# Fitting a helical minibinder to a DUF4832 domain

How can a helix cover a surface that is partly greasy and partly charged? At this site on a DUF4832 domain-containing protein from Elioraea sp. Yellowstone, strands and loops mix aliphatic and aromatic side chains with acidic and basic ones. A binder has to bury nonpolar surface without cutting polar groups off from both water and a partner.

Target sequence, possibly one domain of the protein: MPPPASRDDETERRLAREGARRGAVQVTLRWESTADLDLYVACPSGAMISYANPRACGGELDVDMNVGLRRVRDPIENVTWPEAAAPSGTYRVLVSNLGEADGRTAAVPFLVRIKLGERIEEVRGTARSAEPRQVASFTVP

Starting binder, 70 residues: QNIFKLQVTKLIYTLQFLLKMVGATKSEIKKYKKYIKRFEKIGNDEKEHKKLFIEMSEFYHEVYDIHLNQ

Folding the sequences together gives this model.
């Protein structure tokens, strides 16, 4: 059982809160509002992981928040691959913003964390579009 | 508070992205556009939103399987 996230690692805190899996390759999306942001990961093969198809290319989206009516202000979404499961090649990370339950849409700052073994990269951006937009890429050797 | 309307709205954009990514056929695009027109006509009928969500979800997976899963 993983330890609780420290007070200084908000991503780990939210992952622990949701009982999220960890993996050798891991992509998380977090933001600070009740907006319905969604995380997409396109695999090297062209297969895509998303809420609509949560398992592809050995990976799985196991946490998908702010869907529908249940919304929180500290959401997280999580995609993981077990050890040795992620195919080699270049992955694309995309984010969409479906806005608030009442139909309002505002630009929403987000943080994407990409874990490749022990290496961690963080990408900040702003989600404006309901259409998924690429915000990062990464390569699994 | 109609969860199926929200789910259809979300699926509209996810399906649009899938269709673009896979280079969807004219027939697939035509079927997508029929779903959009139907959504525009439903108003606030939750039962009709649920039916549409189910059909669009089936369409999503059909497109996905044809182009990506083989």
């Amino acid at each position: 059982m993983p330890p609780p996230a420290s007070r200084d690692d908000e991503t780990e805190r939210r992952l622990a809160r949701e009982g999220a899996r960890r993996g050798a390759v891991q992509v998380t999306l977090r933001w600070e509002s009740t907006a319905d942001l969604d995380l997409y990961v396109a695999c090297p093969s062209g297969a895509m992981i998303s809420y609509a198809n949560p398992r592809a290319c050995g990976g799985e989206l196991d946490v998908d928040m702010n869907v529908g009516l249940r919304r929180v202000r500290d959401p997280i979404e999580n995609v993981t691959w077990p050890e040795a499961a992620a195919p080699s090649g270049t992955y694309r990370v995309l984010v969409s913003n479906l806005g608030e339950a009442d139909g309002r849409t505002a630009a929403v700052p987000f943080l994407v964390r990409i874990k490749l073994g022990e290496r961690i990269e963080e990408v900040r951006g702003t989600a404006r579009s309901a259409e998924p937009r690429q915000v990062a890429s990464f390569t699994v050797p | 508070q109609n969860i199926f309307k929200l789910q259809v709205t979300k699926l509209i954009y996810t399906l649009q992205f899938l269709l673009k990514m896979v280079g969807a056929t004219k027939s697939e695009i035509k079927k997508y556009k029929k779903y959009i027109k139907r959504f525009e006509k439903i108003g606030n009928d939750e039962k009709e939103h649920k039916k549409l969500f189910i059909e669009m979800s089936e369409f999503y997976h059909e497109v996905y399987d044809i182009h990506l899963n083989q």

The binder meets the target mainly through helices 1 and 3. Each trial makes substitutions in the incumbent, the best design so far, and is compared with it. All structures and outcomes here are computed, and none comes from an assay.

## Gln1 to Leu

What happens when Gln1, at the binder's tip, becomes Leu? The variant is predicted to bind more weakly. Gln1 rests against the target's Leu69, which might seem to invite a nonpolar partner, but the variant has no reliably modelled position on the target. The contacts offer no explanation, and the starting design remains the incumbent.

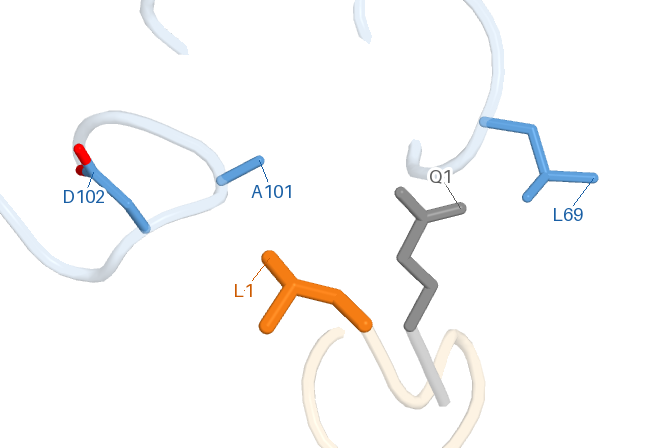
Gln1 to Leu near the target's Leu69, Ala101 and Asp102, with the old side chain gray, the new one orange and target residues blue. The close-ups each come from a single predicted structure, whose polar contacts are dashed; a bond that most other predictions lack is treated as absent in the text.

## Lys20 to Arg and Leu68 to Phe

How does the binder fare with Lys20 to Arg in helix 1 and Leu68 to Phe in helix 3? It outperforms the incumbent in silico. Arg20 keeps the salt bridge that Lys made with the target's Glu131. Phe68 covers the target's Gly46 and Ala47, where Leu reached only Gly46. A flat ring may suit such small residues, though neither substitution is tested alone. Both are carried forward.

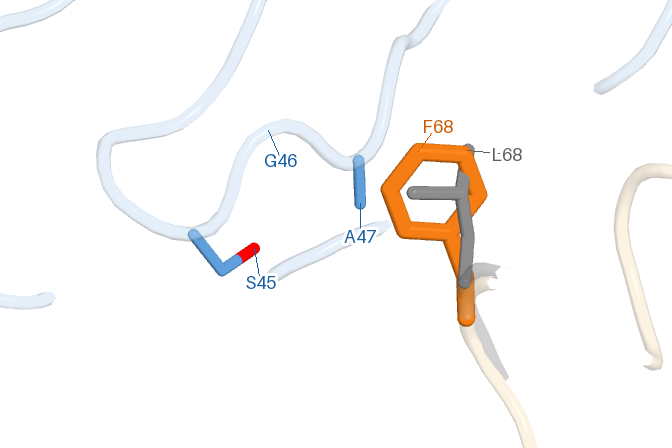
Leu68 to Phe beside the target's Ser45, Gly46 and Ala47.

## Leu6 to Met and Leu11 to Ala

Do Leu6 to Met and Leu11 to Ala, both in helix 1, make a difference? Predicted binding is essentially unchanged. Position 6 moves from the target's Gly68 and Leu69 to Leu98 and Ala101, while Ala11 grazes the target's Tyr51 just as Leu did. The binder's Thr9, Thr14 and Met21 gain packing, but its Phe17 loses touch with the target's Pro132. These shifts may cancel out, and the incumbent stays.

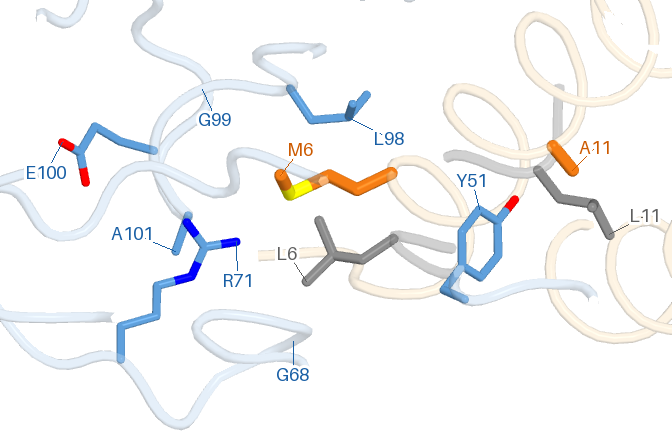
Leu6 to Met and Leu11 to Ala, with target residues including Tyr51, Gly68, Leu98 and Ala101.

## Gln1 to Val

What does Gln1 to Val do at the tip? The variant performs on a par with the incumbent in silico. Gln1 now only brushes the target's Leu69, whereas Val lies against Ala101, and the binder's Thr14 gains packing with the target's Tyr40. Neither nonpolar residue tried at this end helps, and Gln1 is kept.

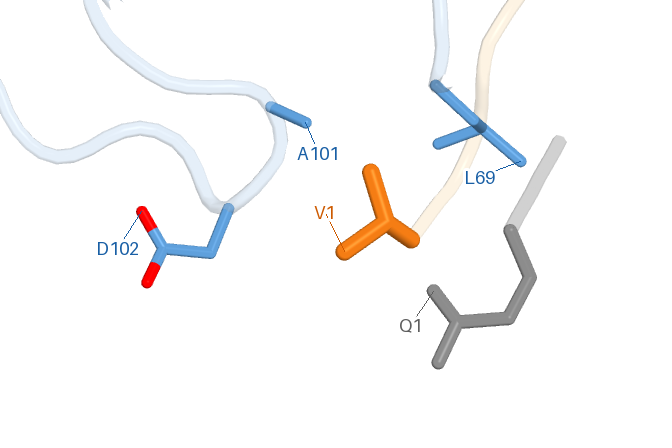
Gln1 to Val near the target's Leu69, Ala101 and Asp102.

## Lys10 to Gln

What follows from Lys10 to Gln in helix 1? The variant is predicted to bind far more weakly. Lys10 forms salt bridges with the target's Asp36 and Asp38 and lies against Tyr51 and Leu98. With Gln, no trustworthy binding arrangement emerges. A neutral amide cannot balance two carboxylates, so the lost charge is the likely cause. Lys10 stays.

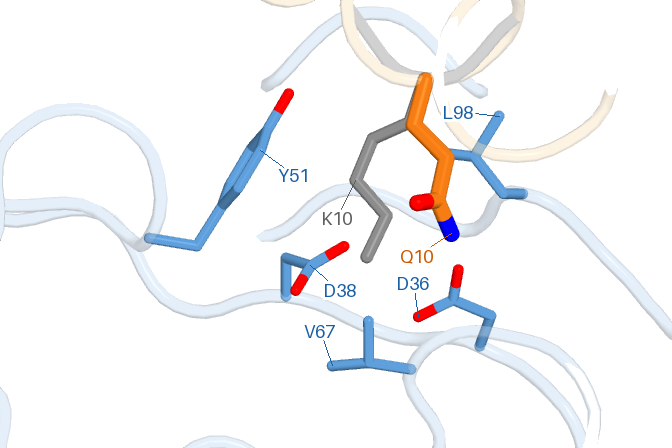
Lys10 to Gln, laid onto the earlier design's pose, with the target's Asp36, Asp38, Tyr51 and Leu98.

## Thr14 to Ala and Tyr60 to Gln

What comes of pairing Thr14 to Ala in helix 1 with Tyr60 to Gln in helix 3? Together they are predicted to impair binding severely. Thr14 hydrogen-bonds to the target's Tyr40 and Tyr51, and Tyr60 rests on the target's Ala52. The variant lacks both that threonine hydroxyl and that ring, and cannot be placed with confidence. Either loss could be responsible, and both substitutions are dropped.

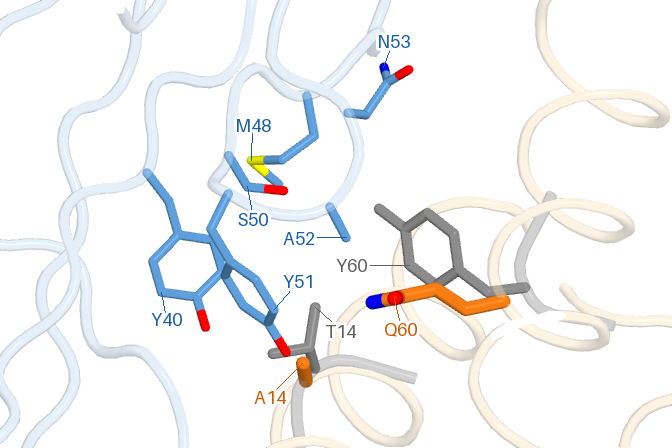
Thr14 to Ala and Tyr60 to Gln, with target residues including Tyr40, Tyr51 and Ala52.

## Leu11 to Ile

How does exchanging Leu11 for its isomer Ile turn out? The variant underperforms in silico. Leu11 has only a glancing contact with the target's Tyr51, while in the variant both Ile11 and Lys10 make backbone hydrogen bonds with that residue. These gains do not explain the result. Ile branches close to the backbone and may sit less comfortably in the helix. Leu11 is retained.

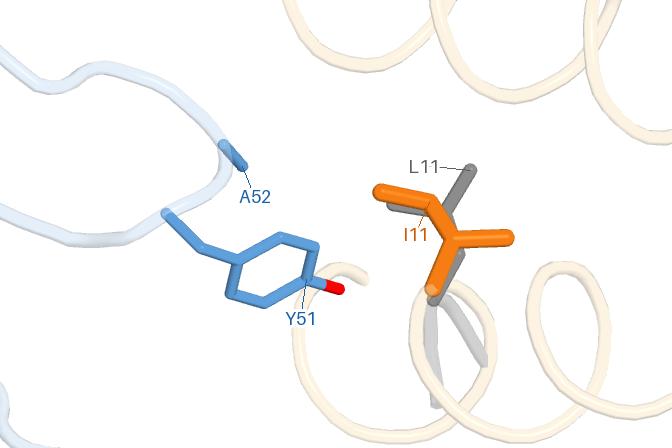
Leu11 to Ile beside the target's Tyr51 and Ala52.

## Phe17 to Val and Tyr60 to Arg

What is the effect of Phe17 to Val in helix 1 together with Tyr60 to Arg in helix 3? The design underperforms by a wide margin in silico. Phe17 fills a nonpolar patch formed by the target's Met48, Leu94 and Pro132, which Val is probably too short to span. Arg replaces the ring over the target's Ala52 with a flexible, charged chain. The variant's position is uncertain, and since both poor pairs alter Tyr60, the cost of Val17 alone is unknown. The incumbent stands.

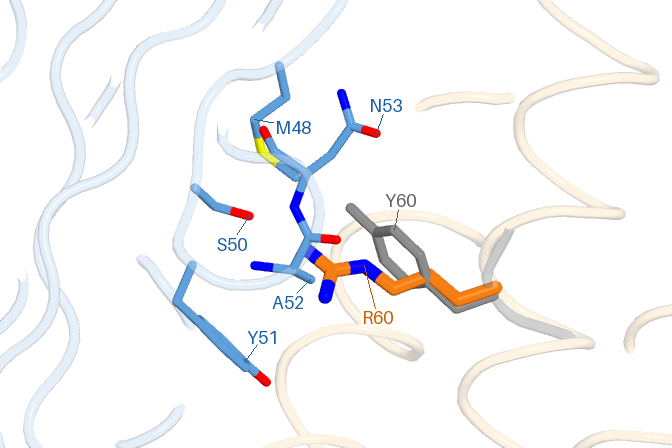
Tyr60 to Arg, laid onto the earlier design's pose, near the target's Met48, Tyr51, Ala52 and Asn53.

## Phe53 to Leu

Does Phe53 to Leu, in helix 3, matter? It is predicted to improve binding. Neither side chain makes lasting contact with the target. Elsewhere, the binder's Leu11 gains a backbone hydrogen bond with the target's Tyr51, and Thr14 packs against the target's Tyr40. Similar contacts appear in earlier variants without benefit, so the cause is unclear, though the smaller residue may change how the helices settle together. Leu53 joins the incumbent.

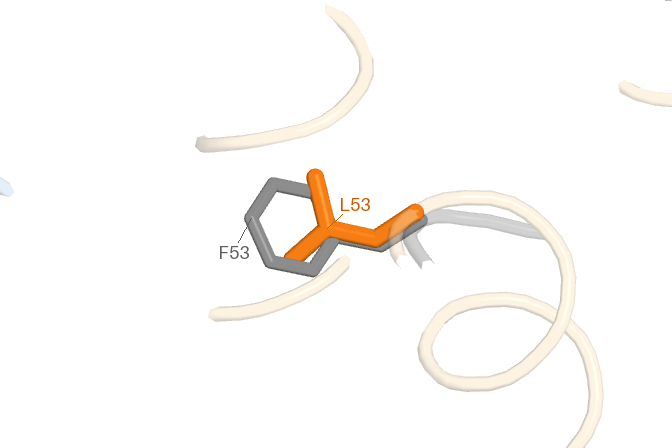
Phe53 to Leu, with no target residue close enough to be drawn.

## Lys10 to Glu and Gln16 to Glu

What if Lys10 and Gln16 in helix 1 both become Glu? Binding is predicted to be much weaker, with no dependable model of the complex. Lys10 pairs with the target's Asp36 and Asp38, and Gln16 skims the target's Glu131, so each substitution would bring negative charge toward acidic neighbours. Repulsion is plausible, although removing Lys10 is already very costly by itself. Neither is kept.

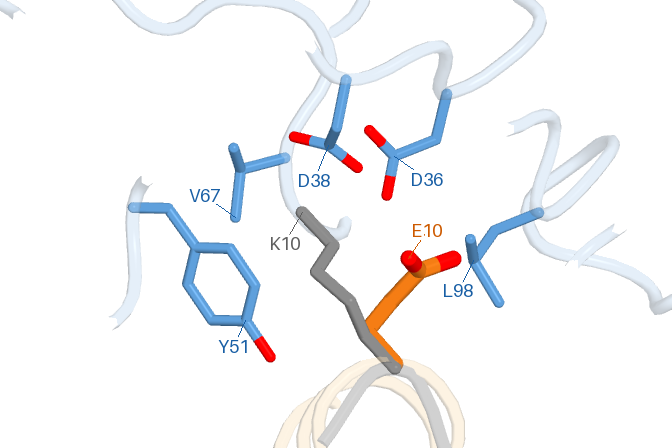
Lys10 to Glu, laid onto the earlier design's pose, with the target's Asp36, Asp38, Tyr51 and Leu98.

## Leu6 to His

How does the binder respond to Leu6 to His, early in helix 1? This substitution is predicted to impair binding sharply. Leu6 lies against the target's Gly68, and the His variant finds no convincing placement. That small contact hardly accounts for so large an effect, so the reason is open. Leu6 remains.

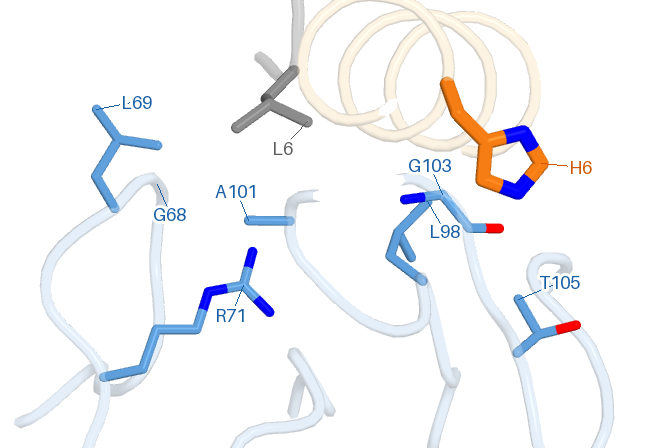
Leu6 to His, laid onto the earlier design's pose, near target residues including Gly68, Leu69, Leu98 and Ala101.

## Met21 to Glu

What results from Met21 to Glu, further along helix 1? The variant is predicted to bind more tightly. Met21 packs against the target's Met48, whereas Glu forms a salt bridge with the target's Arg92. The binder's Leu18 now packs against Met48. The design thus appears to add a charge pair while keeping the methionine covered, and it becomes the incumbent.

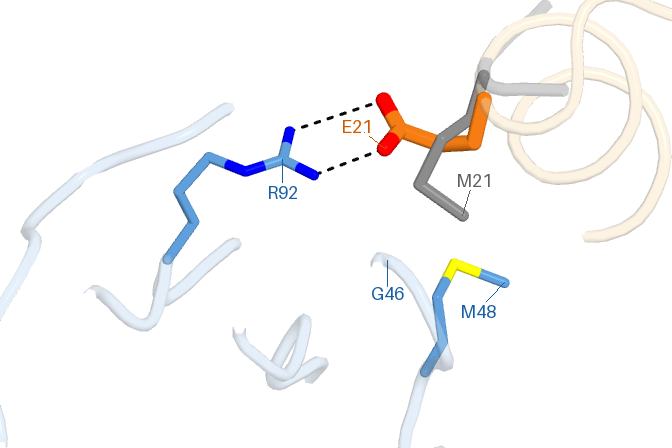
Met21 to Glu with the target's Gly46, Met48 and Arg92.

## Phe4 to Tyr

What does Phe4 to Tyr change in helix 1? It leaves predicted binding about level. Neither ring has a persistent target contact, so the added hydroxyl presumably finds nothing there to help or hinder. Phe4 is kept.

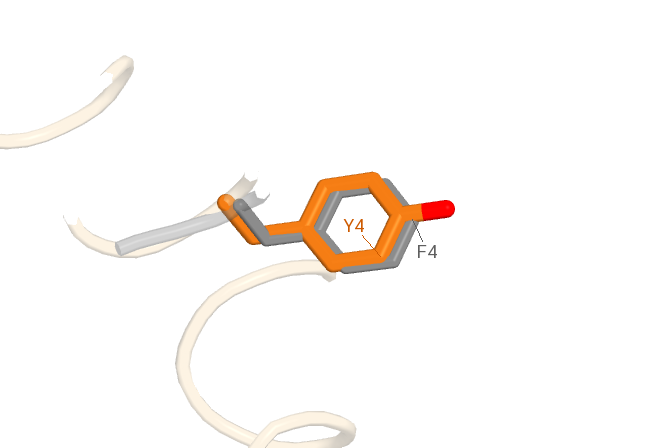
Phe4 to Tyr, with no target residue near enough to be drawn.

## His61 to Val

How does His61 to Val in helix 3 perform? It underperforms the incumbent in silico. His61 lightly touches the target's Ala52 and Asn53. Val makes no lasting contact, and the binder sits differently on the target. His61 may help position helix 3 despite its marginal contact, and it stays.

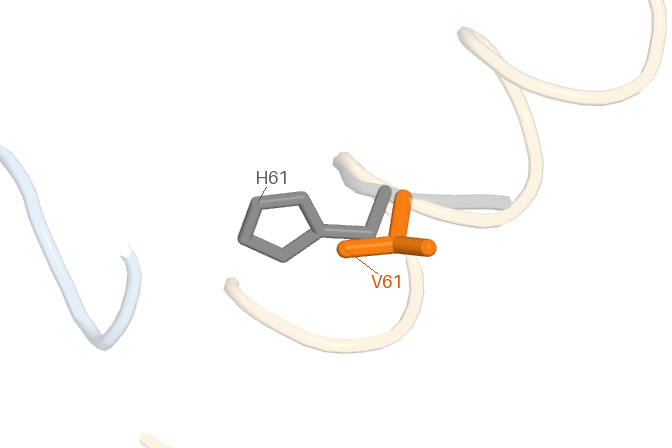
His61 to Val, with the old binder laid onto the new pose and no target residue close enough to be drawn.

## Leu6 to His, alongside Glu21

What does Leu6 to His do now that the incumbent carries Glu21? Predicted binding is about the same. Leu6 here only skims the target's Leu69 and Ala101, while His hydrogen-bonds to the target's Asp36 and packs against Asp36 and Leu98. The binder's Thr9 also reaches Leu98, but Leu18 loses the target's Met48.

The contrast with the earlier His6 trial suggests that the effect depends on the rest of the binder, perhaps because the Glu21 salt bridge steadies it. The incumbent keeps Leu6.

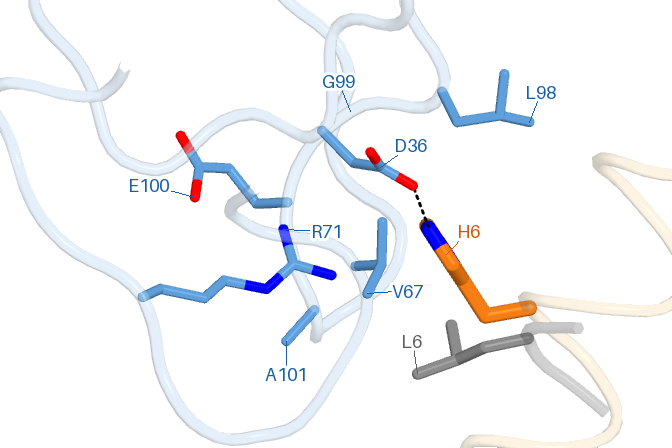
Leu6 to His with target residues including Asp36, Leu98 and Ala101.

## Lys10 to Tyr and His61 to Ile

Where do Lys10 to Tyr in helix 1 and His61 to Ile in helix 3 leave the design? It is predicted to bind far more weakly. Tyr cannot supply Lys10's salt bridges to the target's Asp36 and Asp38, and Ile replaces the His that brushes the target's Ala52 and Asn53. No reliable arrangement is found. Other single substitutions are unfavorable at each position, so both may contribute, and both are discarded.

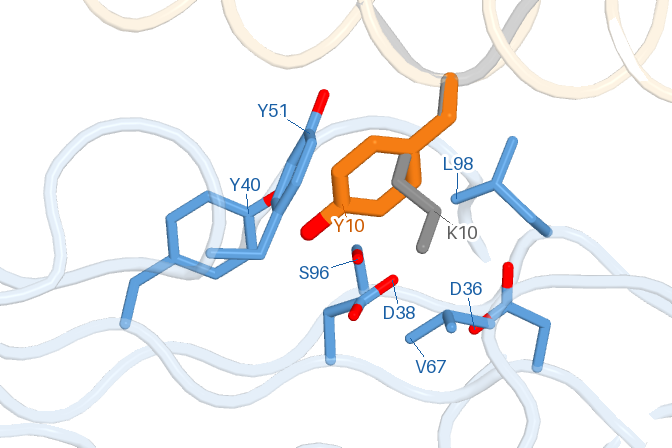
Lys10 to Tyr, laid onto the earlier design's pose, with target residues including Asp36, Asp38, Tyr51 and Leu98.

## Gln16 to Ala

What happens when Gln16 in helix 1 is trimmed to Ala? The substitution is predicted to impair binding. Gln16 just reaches the target's Glu131, while Ala has no steady contact and the binder adopts a different position. This polar side chain may help orient the helix, though so faint a contact is thin evidence. Gln16 is retained.

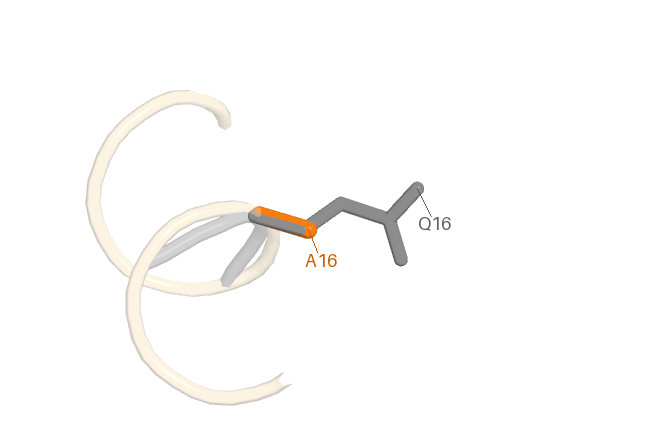
Gln16 to Ala, with the old binder laid onto the new pose and no target residue near enough to be drawn.

## Lys10 to Asn

How does Lys10 to Asn compare with the incumbent? It underperforms badly in silico. Asn still packs against the target's Tyr51 and Leu98 and hydrogen-bonds to Asp38, but the salt bridges to Asp36 and Asp38 are gone. Packing and a neutral hydrogen bond seem unable to replace the positive charge, a reading that fits every substitution tried here. Lys10 stays.

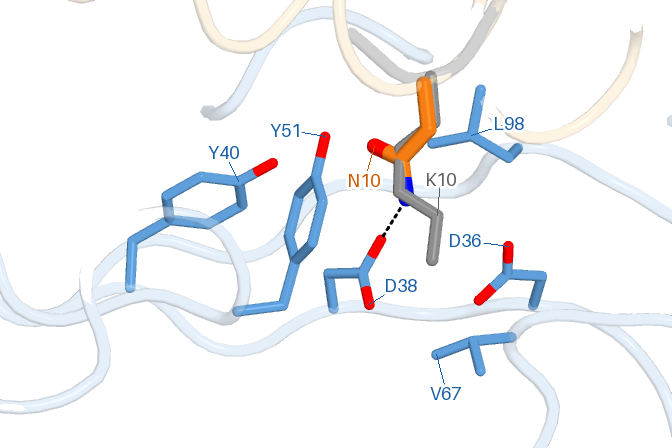
Lys10 to Asn with target residues including Asp36, Asp38, Tyr51 and Leu98.

## Phe17 to Trp and Arg20 to Trp

What if Phe17 and Arg20 in helix 1 both become Trp? The variant is predicted to bind more weakly. Trp17 keeps the target's Met48 and Leu94 but trades Pro132 for Ala42. Trp20 loses the salt bridge to the target's Glu131 and makes no steady contact in its place. The binder's Thr9 gains the target's Leu98, while Leu18 loses Met48. The missing charge pair, the bulkier ring at position 17 or both could be responsible, and the incumbent is unchanged.

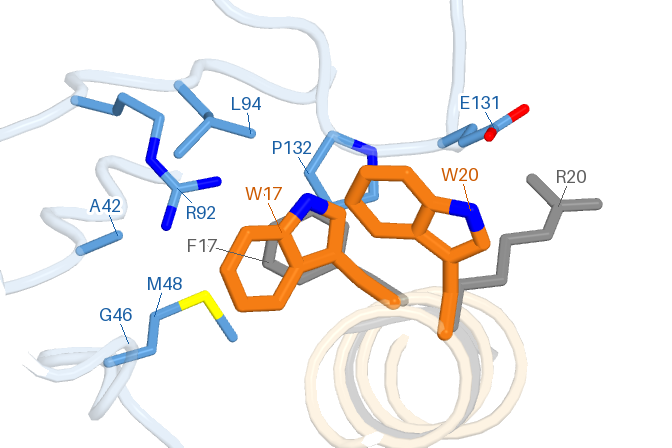
Phe17 to Trp and Arg20 to Trp, with target residues including Ala42, Met48, Leu94, Glu131 and Pro132.

## The resulting design

The best design overall carries Lys20 to Arg, Met21 to Glu, Phe53 to Leu and Leu68 to Phe. It is predicted to bind far more tightly than the starting design, with a confidently modelled interface.

Final binder: QNIFKLQVTKLIYTLQFLLREVGATKSEIKKYKKYIKRFEKIGNDEKEHKKLLIEMSEFYHEVYDIHFNQ

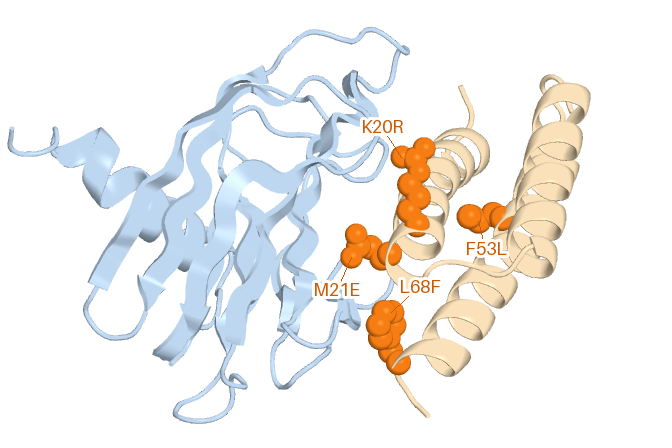
The final complex, with the target pale blue, the binder pale orange and side chains that differ from the start shown as orange spheres.

## What this target wants from a binder

The predictions favor matched charges along helix 1. The clearest need is Lys10, facing the target's Asp36 and Asp38. Further along, they favor Glu21 opposite the target's Arg92, and the best designs keep a positive residue at position 20 beside the target's Glu131.

Between these charges, the best model uses Thr14's hydroxyl to bond with the target's Tyr40 and Tyr51, and Phe17 to cover the target's Met48, Leu94 and Pro132. The binder's Tyr13 and Leu18 extend the packing. Helix 3 contributes aromatic rings: Tyr60 on the target's Ala52, Tyr64 hydrogen-bonded to Asn53 and the Met48 backbone, and Phe68 over Gly46 and Ala47. The individual worth of these residues is less certain, since they are changed only in pairs or not at all.

Above all, the predictions favor avoiding neutral or acidic replacements for Lys10, along with the paired changes that remove Tyr60. They also favor keeping Leu11, Gln16 and His61 despite their modest contacts, and Leu over Phe at position 53, away from the target. Extra hydrophobicity at the tip brings no predicted gain, and His6 is at best neutral.